# Nanobody replacements against a TfoX/Sxy family protein

The target was a TfoX/Sxy family protein from Ideonella sp.

Target sequence (possibly a single domain): MSHAASTVAVELREALADWAPVDVVRFFGGDGLRLDGTQFAAVIQGQVWLTVDDALRAALQAAGGGEPFTYGKSGGRQVTVRRFGAMPASAWDDRQSLAQWCRLSWEVARRAAATPAAKLPRTAKARTTKRPTKRPTTRA

Starting nanobody sequence: QVQLVESGGGLVRTGGSLRLSCAASGSLSNILYVKWYRQAPGLQREWIATIYSFIPNVYASSVEGRFTGSRENEETVYLYLNNLEPEDTAVYYCEVFDFKEGRYYWGQGTQVTVSS

Backbone model:
Amino acid sequence: MSHAASTVAVELREALADWAPVDVVRFFGGDGLRLDGTQFAAVIQGQVWLTVDDALRAALQAAGGGEPFTYGKSGGRQVTVRRFGAMPASAWDDRQSLAQWCRLSWEVARRAAATPAAKLPRTAKARTTKRPTKRPTTRA
Amino acid sequence: QVQLVESGGGLVRTGGSLRLSCAASGSLSNILYVKWYRQAPGLQREWIATIYSFIPNVYASSVEGRFTGSRENEETVYLYLNNLEPEDTAVYYCEVFDFKEGRYYWGQGTQVTVSS
């Protein structure tokens, strides 16, 4: 009945328990990691994707991660989710490092929610986006 | 509660250098970064640097190569401003995020004025 969380998502929640009571929720074809109503990470196909801004992405890249998430849509097009950056494998080397990456990601996600990207200087028009039809909040 | 004080600003000629300081009081054991912003009159605040406690620092492209941050200790961070240009004239602020309270803190700012 309930969504069965992936092994990686459960392991991440358990590894973060000393930091905070992180929830695992359904997200796309995987899981979202949420704290205090803010989703800060996703687990998709066994990889952890952190929510990033430019600074955090650069820091992740220096550690061997940081690549954006991409997926294919119907019709063969590729979509790049620029707000995601791959967590480096080295984050699993110890719980303090893992928690520090996740805390930074959580702050980025929280800050973004307080100042929505909806005011982007877009060619795109006002976001009359629908809810979860194709999912990511990147529509907004 | 954290209180931040920026200092080290002043008047300097083009090409000159300054060292800014961000000093915190109170408990900082859980501070993971110090961010530097600047704000020129009539403009929005601009992020310029993030000084991390456990990973390399990151800089905005407008200041990379000219500005360098360092963490002196858990309470004090420096930002070295080199090869200053008139466009660097602004009030400089440091900012932290208190993960326990979920709040941002910043100081009063320190004025940097670069004369041609």

All structures and binding outcomes described here were computed, and none was measured.

## Candidate 1: Leu32Asp

In the starting nanobody, the first reference, Leu32 of CDR1 lay against target Arg103 and Leu104. With aspartate there, predicted affinity rose, and the candidate became the reference.

Asp32 formed a salt bridge with Arg103, while the binder shifted and its Phe99 left target Glu107. Pairing with the arginine's charge was probably worth more than the leucine's packing.

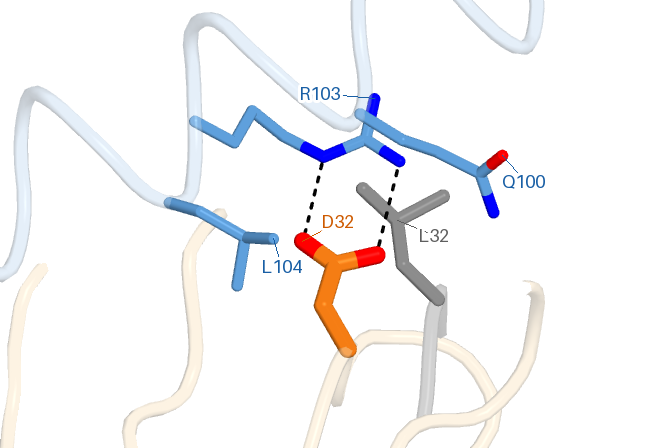
Leu32Asp, with the old side chain in gray, the new one in orange, and target Gln100, Arg103 and Leu104 in blue. Each close-up shows one of several predicted models, with close polar atoms joined by dashes; the text goes by what most predictions agree on, which may be fewer bonds.

## Candidate 2: Tyr52His

Tyr52 in CDR2 rested on target Ala59 and Leu104. The candidate scored far below the reference and was dropped.

No reliable binding arrangement emerged. At this stage, the interface may have depended on the larger ring covering that nonpolar patch.

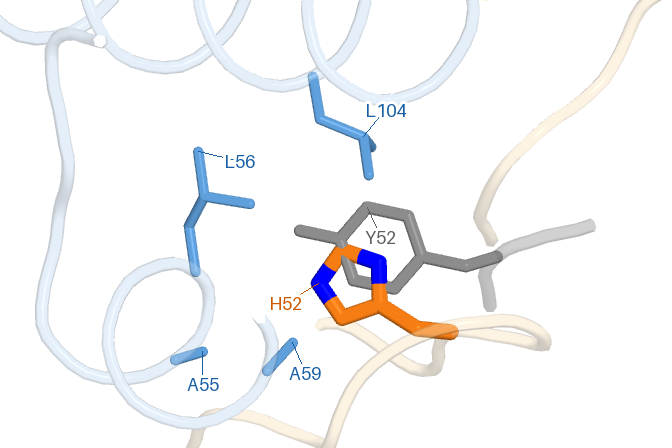
Tyr52His beside target Ala55, Leu56, Ala59 and Leu104.

## Candidate 3: Tyr59Glu + Glu95Trp + Phe97Asn

Tyr59 in CDR2 had no consistent partner. In CDR3, Glu95 paired with target Arg111, and Phe97 touched target Trp106, Glu107 and Arg110. Together the replacements were predicted to be very harmful, and none was kept.

The binder could not be placed with confidence. Trading a salt bridge for a bulky ring was one possible cause, but the effects were not separable.

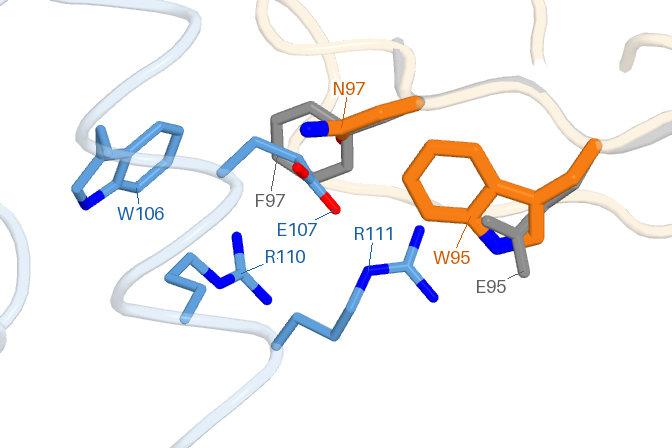
Glu95Trp and Phe97Asn, overlaid on the earlier pose, with target Trp106, Glu107, Arg110 and Arg111.

## Candidate 4: Phe54Ile

Phe54 in CDR2 leaned on target Gln100, Trp101 and Leu104. The candidate was predicted to bind more tightly and took over as the reference.

In a shifted pose, Ile54 packed against target Gln96, Ser97 and Gln100, with a backbone hydrogen bond to Gln100. Binder Asp32 and Ser53 also gained hydrogen bonds to that glutamine. The smaller, branched side chain apparently let both loops settle around it.

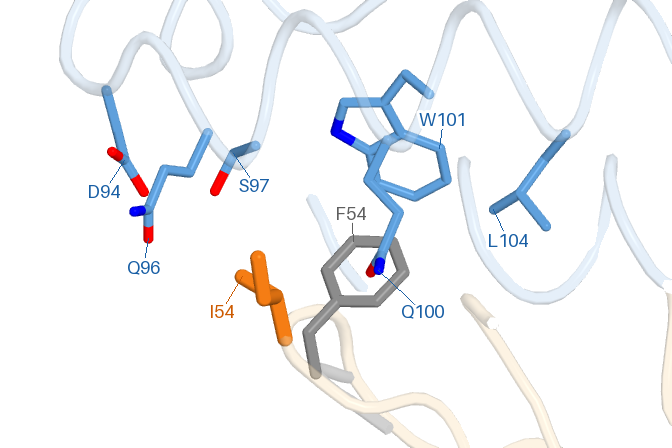
Phe54Ile among target Gln96, Ser97, Gln100, Trp101 and Leu104.

## Candidate 5: Tyr52His + Ser53Thr + Gly102Met

In CDR2, Tyr52 still covered target Ala59 and Leu104, and Ser53 hydrogen-bonded to target Gln100. Gly102 in CDR3 made a backbone hydrogen bond to target Arg110. The combination was predicted to boost binding and was carried forward.

His52 only grazed the target, Thr53 kept the Gln100 bond, and Met102 reached target Trp19 and Trp106. As the pose moved, binder Trp47 and Ile55 added packing. These gains, or the earlier change at position 54, may explain why His52 was now tolerated, though no single replacement could be credited.

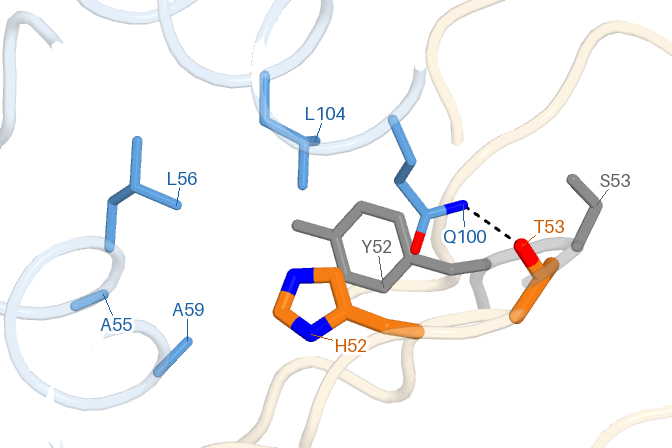
Tyr52His and Ser53Thr with target Ala59, Gln100 and Leu104.

## Candidate 6: Val58Ala + Met102Glu

Val58 in CDR2 sat on target Ala58 and Ala59, and binder Met102 on target Trp19 and Trp106. This candidate scored above the reference and replaced it.

The binder's new Ala58 kept the valine's partners. Glu102 stayed against Trp106 and formed a salt bridge with target Arg110, despite the nearby negative charge of target Asp36. The pose adjusted, with binder Tyr104 gaining a hydrogen bond to target Arg111 and binder Pro56 and Phe99 losing some packing. The charge pair, a closer fit at position 58, or both could have been responsible.

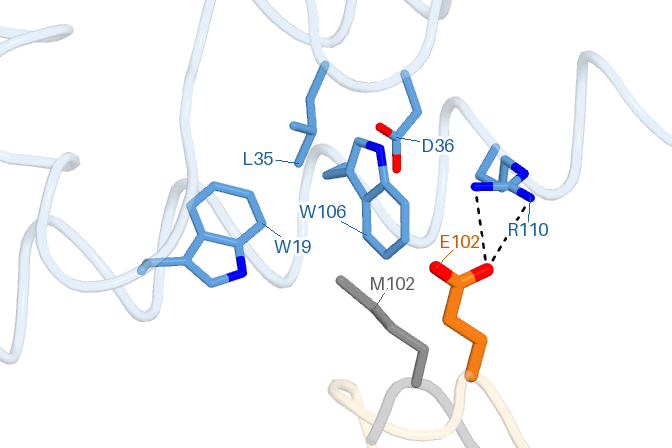
Met102Glu near target Trp19, Asp36, Trp106 and Arg110.

## Candidate 7: Ile54Phe

Binder Ile54 lay along target Gln96, Ser97 and Gln100. Restoring phenylalanine was predicted to diminish binding, so isoleucine stayed.

Phe54 packed against Gln96 and Gln100 and made backbone hydrogen bonds to Ser97 and Gln100 in a shifted pose. These contacts did not clearly explain the loss, but the preference matched candidate 4.

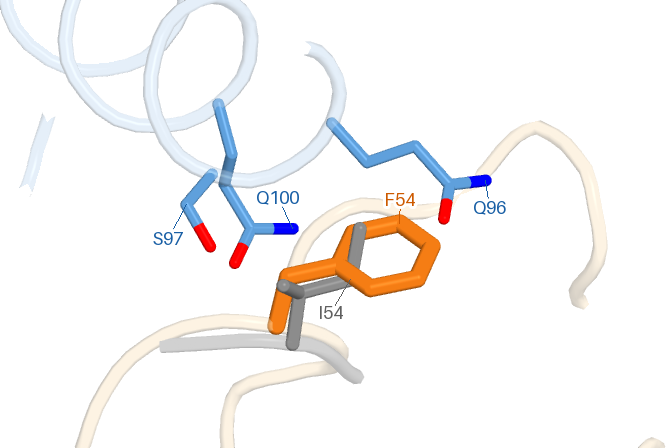
Ile54Phe beside target Gln96, Ser97 and Gln100.

## Candidate 8: Phe97Leu + Tyr104Val

Both CDR3 rings touched target Glu107, and Tyr104 hydrogen-bonded to it and to target Arg111. Predicted affinity fell sharply, and the reference stood.

Leu97 still met Glu107, but Val104 merely brushed Arg111, and binder Tyr33 lost its hold on Glu107. A salt bridge from binder Glu95 to Arg111 did not compensate. Loss of the tyrosine hydrogen bonds seemed the likeliest cause, although neither replacement was tried alone.

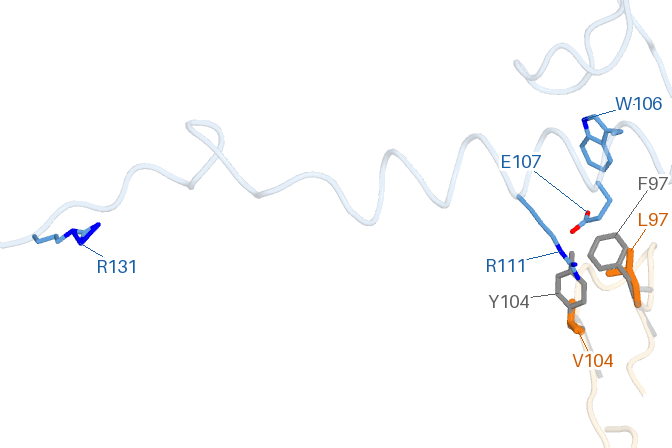
Phe97Leu and Tyr104Val with target Trp106, Glu107 and Arg111.

## Candidate 9: Phe99Tyr

Phe99 in CDR3 rested against target Trp19 and Arg103. Tyrosine was predicted to be harmless, but was not adopted.

Its ring kept the same partners, suggesting that the added hydroxyl had little to do.

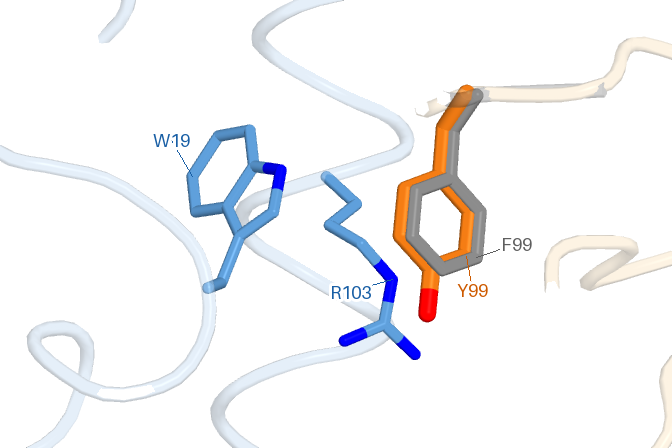
Phe99Tyr next to target Trp19 and Arg103.

## Candidate 10: Phe97Asn

Binder Phe97 lay against target Glu107. The candidate scored about level with the reference, which was retained.

Asn97 hydrogen-bonded to Glu107. The pose shifted, and among other exchanges target Arg111 gained a salt bridge with binder Glu95 while losing its bond to binder Tyr104. Gains and losses plausibly cancelled.

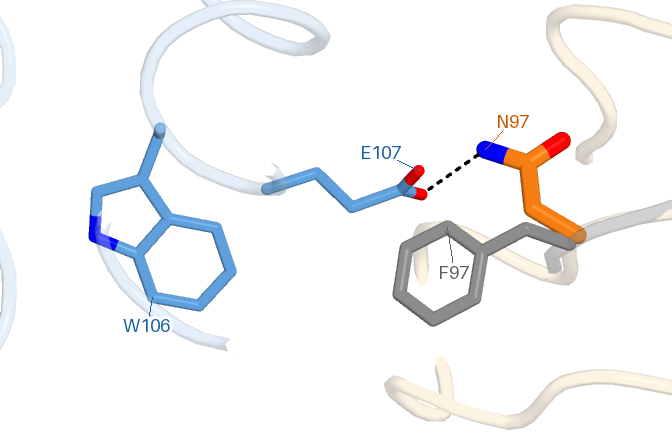
Phe97Asn beside target Trp106 and Glu107.

## Candidate 11: Asp32His

Binder Asp32 paired with target Arg103 and both touched and hydrogen-bonded to target Gln100. The histidine version was predicted to bind much more weakly and was discarded.

It yielded no dependable pose. Histidine, larger and mostly neutral, presumably could not replace the carboxylate facing Arg103.

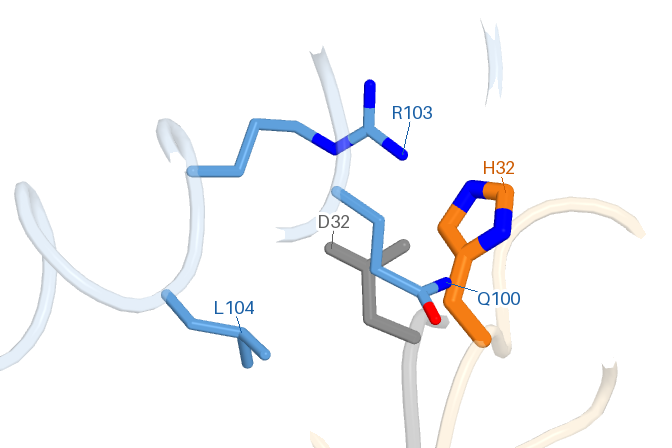
Asp32His, overlaid on the earlier pose, with target Gln100, Arg103 and Leu104.

## Candidate 12: Asp32Leu + Ile54Phe + Glu102Gly

Binder Asp32 and Glu102 formed salt bridges with target Arg103 and Arg110, respectively, and binder Ile54 sat by target Gln96, Ser97 and Gln100. Returning to the starting residues was predicted to diminish binding greatly, so the reference held.

Leu32 packed against target Arg103, Leu104 and Glu107, Phe54 packed only against Gln96, and Gly102 offered Arg110 just a backbone hydrogen bond. Binder Thr53 and Ile55 lost their bonds to Gln100 as the pose moved. The missing salt bridges and the altered CDR2 fit probably shared the blame.

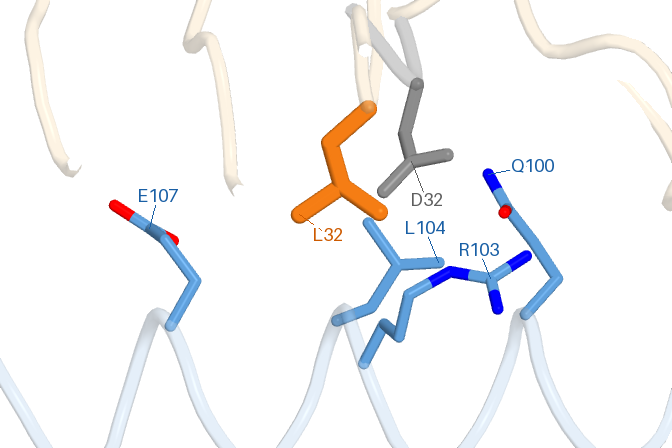
Asp32Leu among target Gln100, Arg103, Leu104 and Glu107.

## Candidate 13: Ala58Leu

The binder's Ala58 faced the target's Ala58 and Ala59. Leucine was predicted to be very harmful and was rejected.

The nanobody adopted a different pose, with Leu58 on target Trp19 and Trp106. The original site likely had room for alanine or valine but not for the longer leucine.

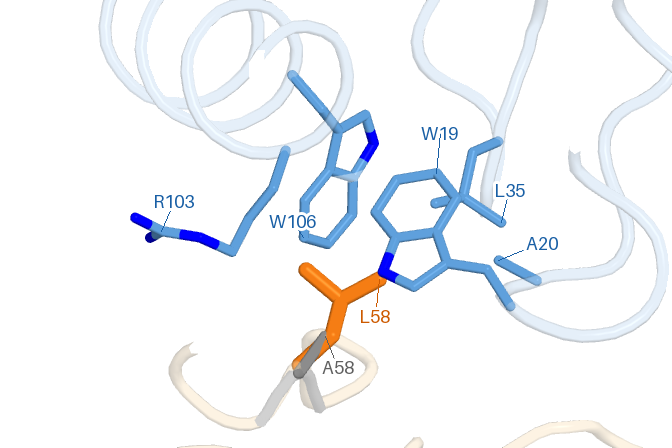
Ala58Leu, with the old binder overlaid on the new pose, near target Trp19 and Trp106.

## Candidate 14: Phe99Trp

Binder Phe99 contacted target Trp19 and Arg103. With tryptophan, predicted affinity hardly moved, and the reference was unchanged.

Trp99 found the same partners after a shift in pose. This site appeared to accept different aromatic rings without rewarding extra size.

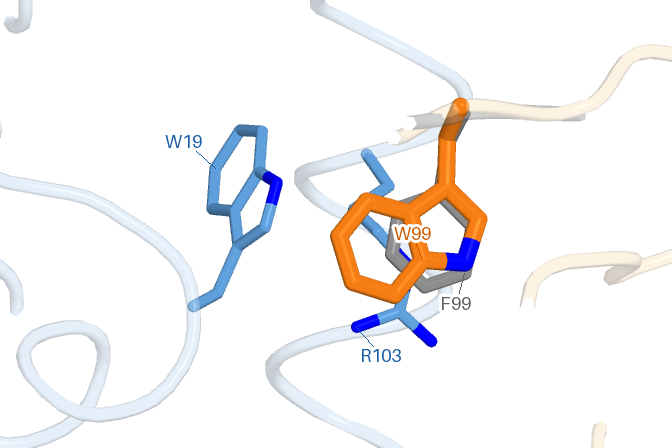
Phe99Trp next to target Trp19 and Arg103.

## Candidate 15: Asp32Ser

Binder Asp32 engaged target Gln100 and Arg103. The serine candidate scored far below the reference and was set aside.

Its placement on the target was uncertain. Serine can hydrogen-bond but has no charge, which suggested that being small and polar was not enough here.

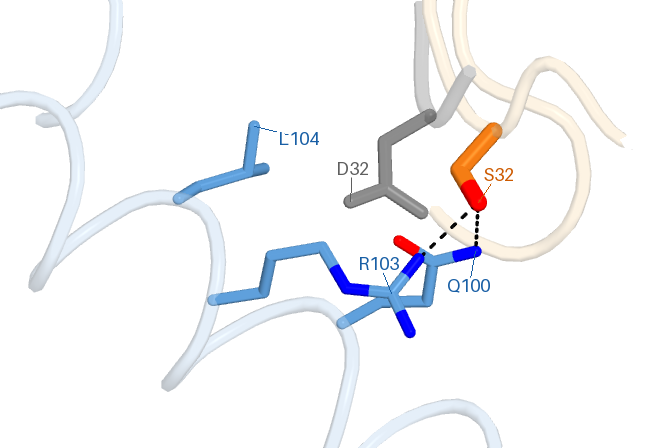
Asp32Ser with target Gln100, Arg103 and Leu104.

## Candidate 16: Asp32Thr + Tyr33Ser + Phe99Tyr

In CDR1, Asp32 held target Gln100 and Arg103, while Tyr33 covered target Leu104 and Glu107 and hydrogen-bonded to the latter. Binder Phe99 touched target Trp19 and Arg103. Predicted affinity fell steeply, and the set was abandoned.

No convincing complex was obtained. Since Phe99Tyr alone had been neutral, one or both CDR1 replacements probably caused the loss.

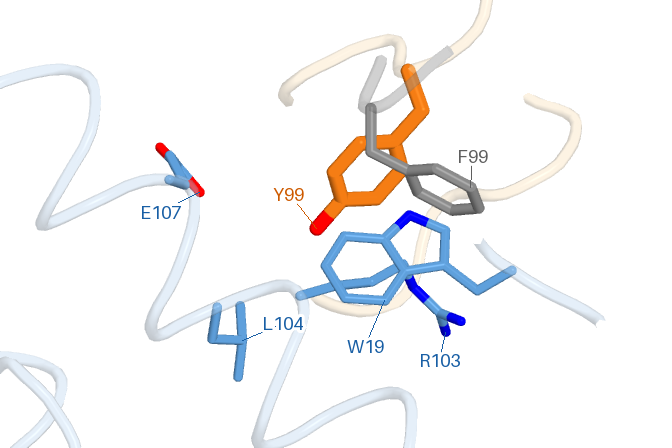
Phe99Tyr, overlaid on the earlier pose, with target Trp19, Arg103, Leu104 and Glu107.

## Candidate 17: Glu102Asp

Binder Glu102 lay on target Trp106 and paired with target Arg110, close to target Asp36. The candidate was predicted to bind about as tightly, and glutamate remained.

Asp102 kept the salt bridge but lost both the Trp106 packing and the proximity to Asp36. The charge seemed to matter more than the side chain's length.

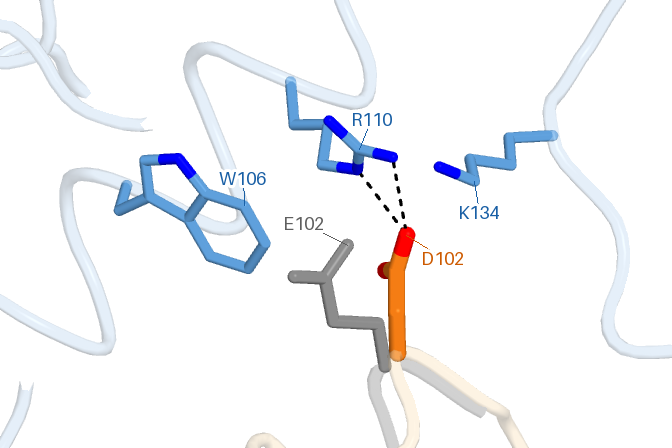
Glu102Asp, with the old binder overlaid on the new pose, near target Trp106, Arg110 and Lys134.

## The final design

Candidate 6 was the best overall, carrying Leu32Asp + Tyr52His + Ser53Thr + Phe54Ile + Val58Ala + Gly102Glu. It was predicted to bind far more tightly than the starting nanobody, through a confidently modelled interface.

Final sequence: QVQLVESGGGLVRTGGSLRLSCAASGSLSNIDYVKWYRQAPGLQREWIATIHTIIPNAYASSVEGRFTGSRENEETVYLYLNNLEPEDTAVYYCEVFDFKEERYYWGQGTQVTVSS

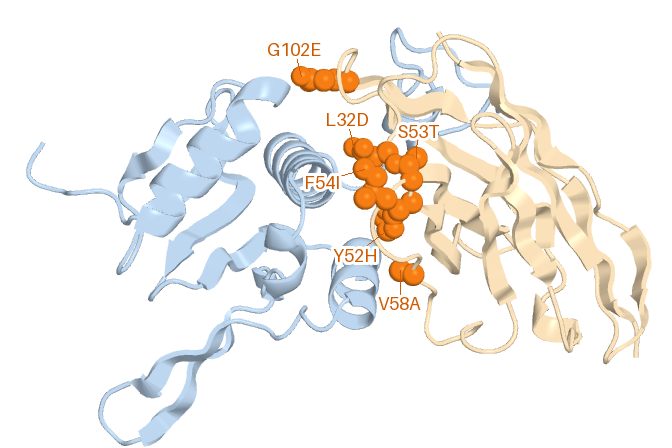
The whole final complex, with the target in pale blue, the binder in pale orange and the side chains that differ from the start as orange spheres.

## What the predictions favored

The predictions favored a binder that followed the target helix from Gln96 to Arg111 and met its arginines with acidic side chains. The clearest preference was for aspartate at binder position 32, facing target Arg103. At binder position 102, either glutamate or aspartate paired with target Arg110.

In CDR2, isoleucine was preferred to phenylalanine at position 54, where it joined binder Thr53, Ile55 and Asp32 around target Gln100. A small residue at binder position 58 suited the target's alanine patch, alongside framework Trp47. Binder Tyr33 and Tyr104 supplied packing and hydrogen bonds at target Glu107 and appeared worth keeping, although each was replaced only in combination. Binder position 99 accepted phenylalanine, tyrosine or tryptophan, and position 97 accepted asparagine in the final setting.

The predictions argued against removing the charge at position 32, placing leucine at 58, or making combinations that stripped away Tyr33 or Tyr104. They also warned against judging a replacement apart from its surroundings: Tyr52His was predicted to be very harmful alone in an early design, yet it was part of the best one.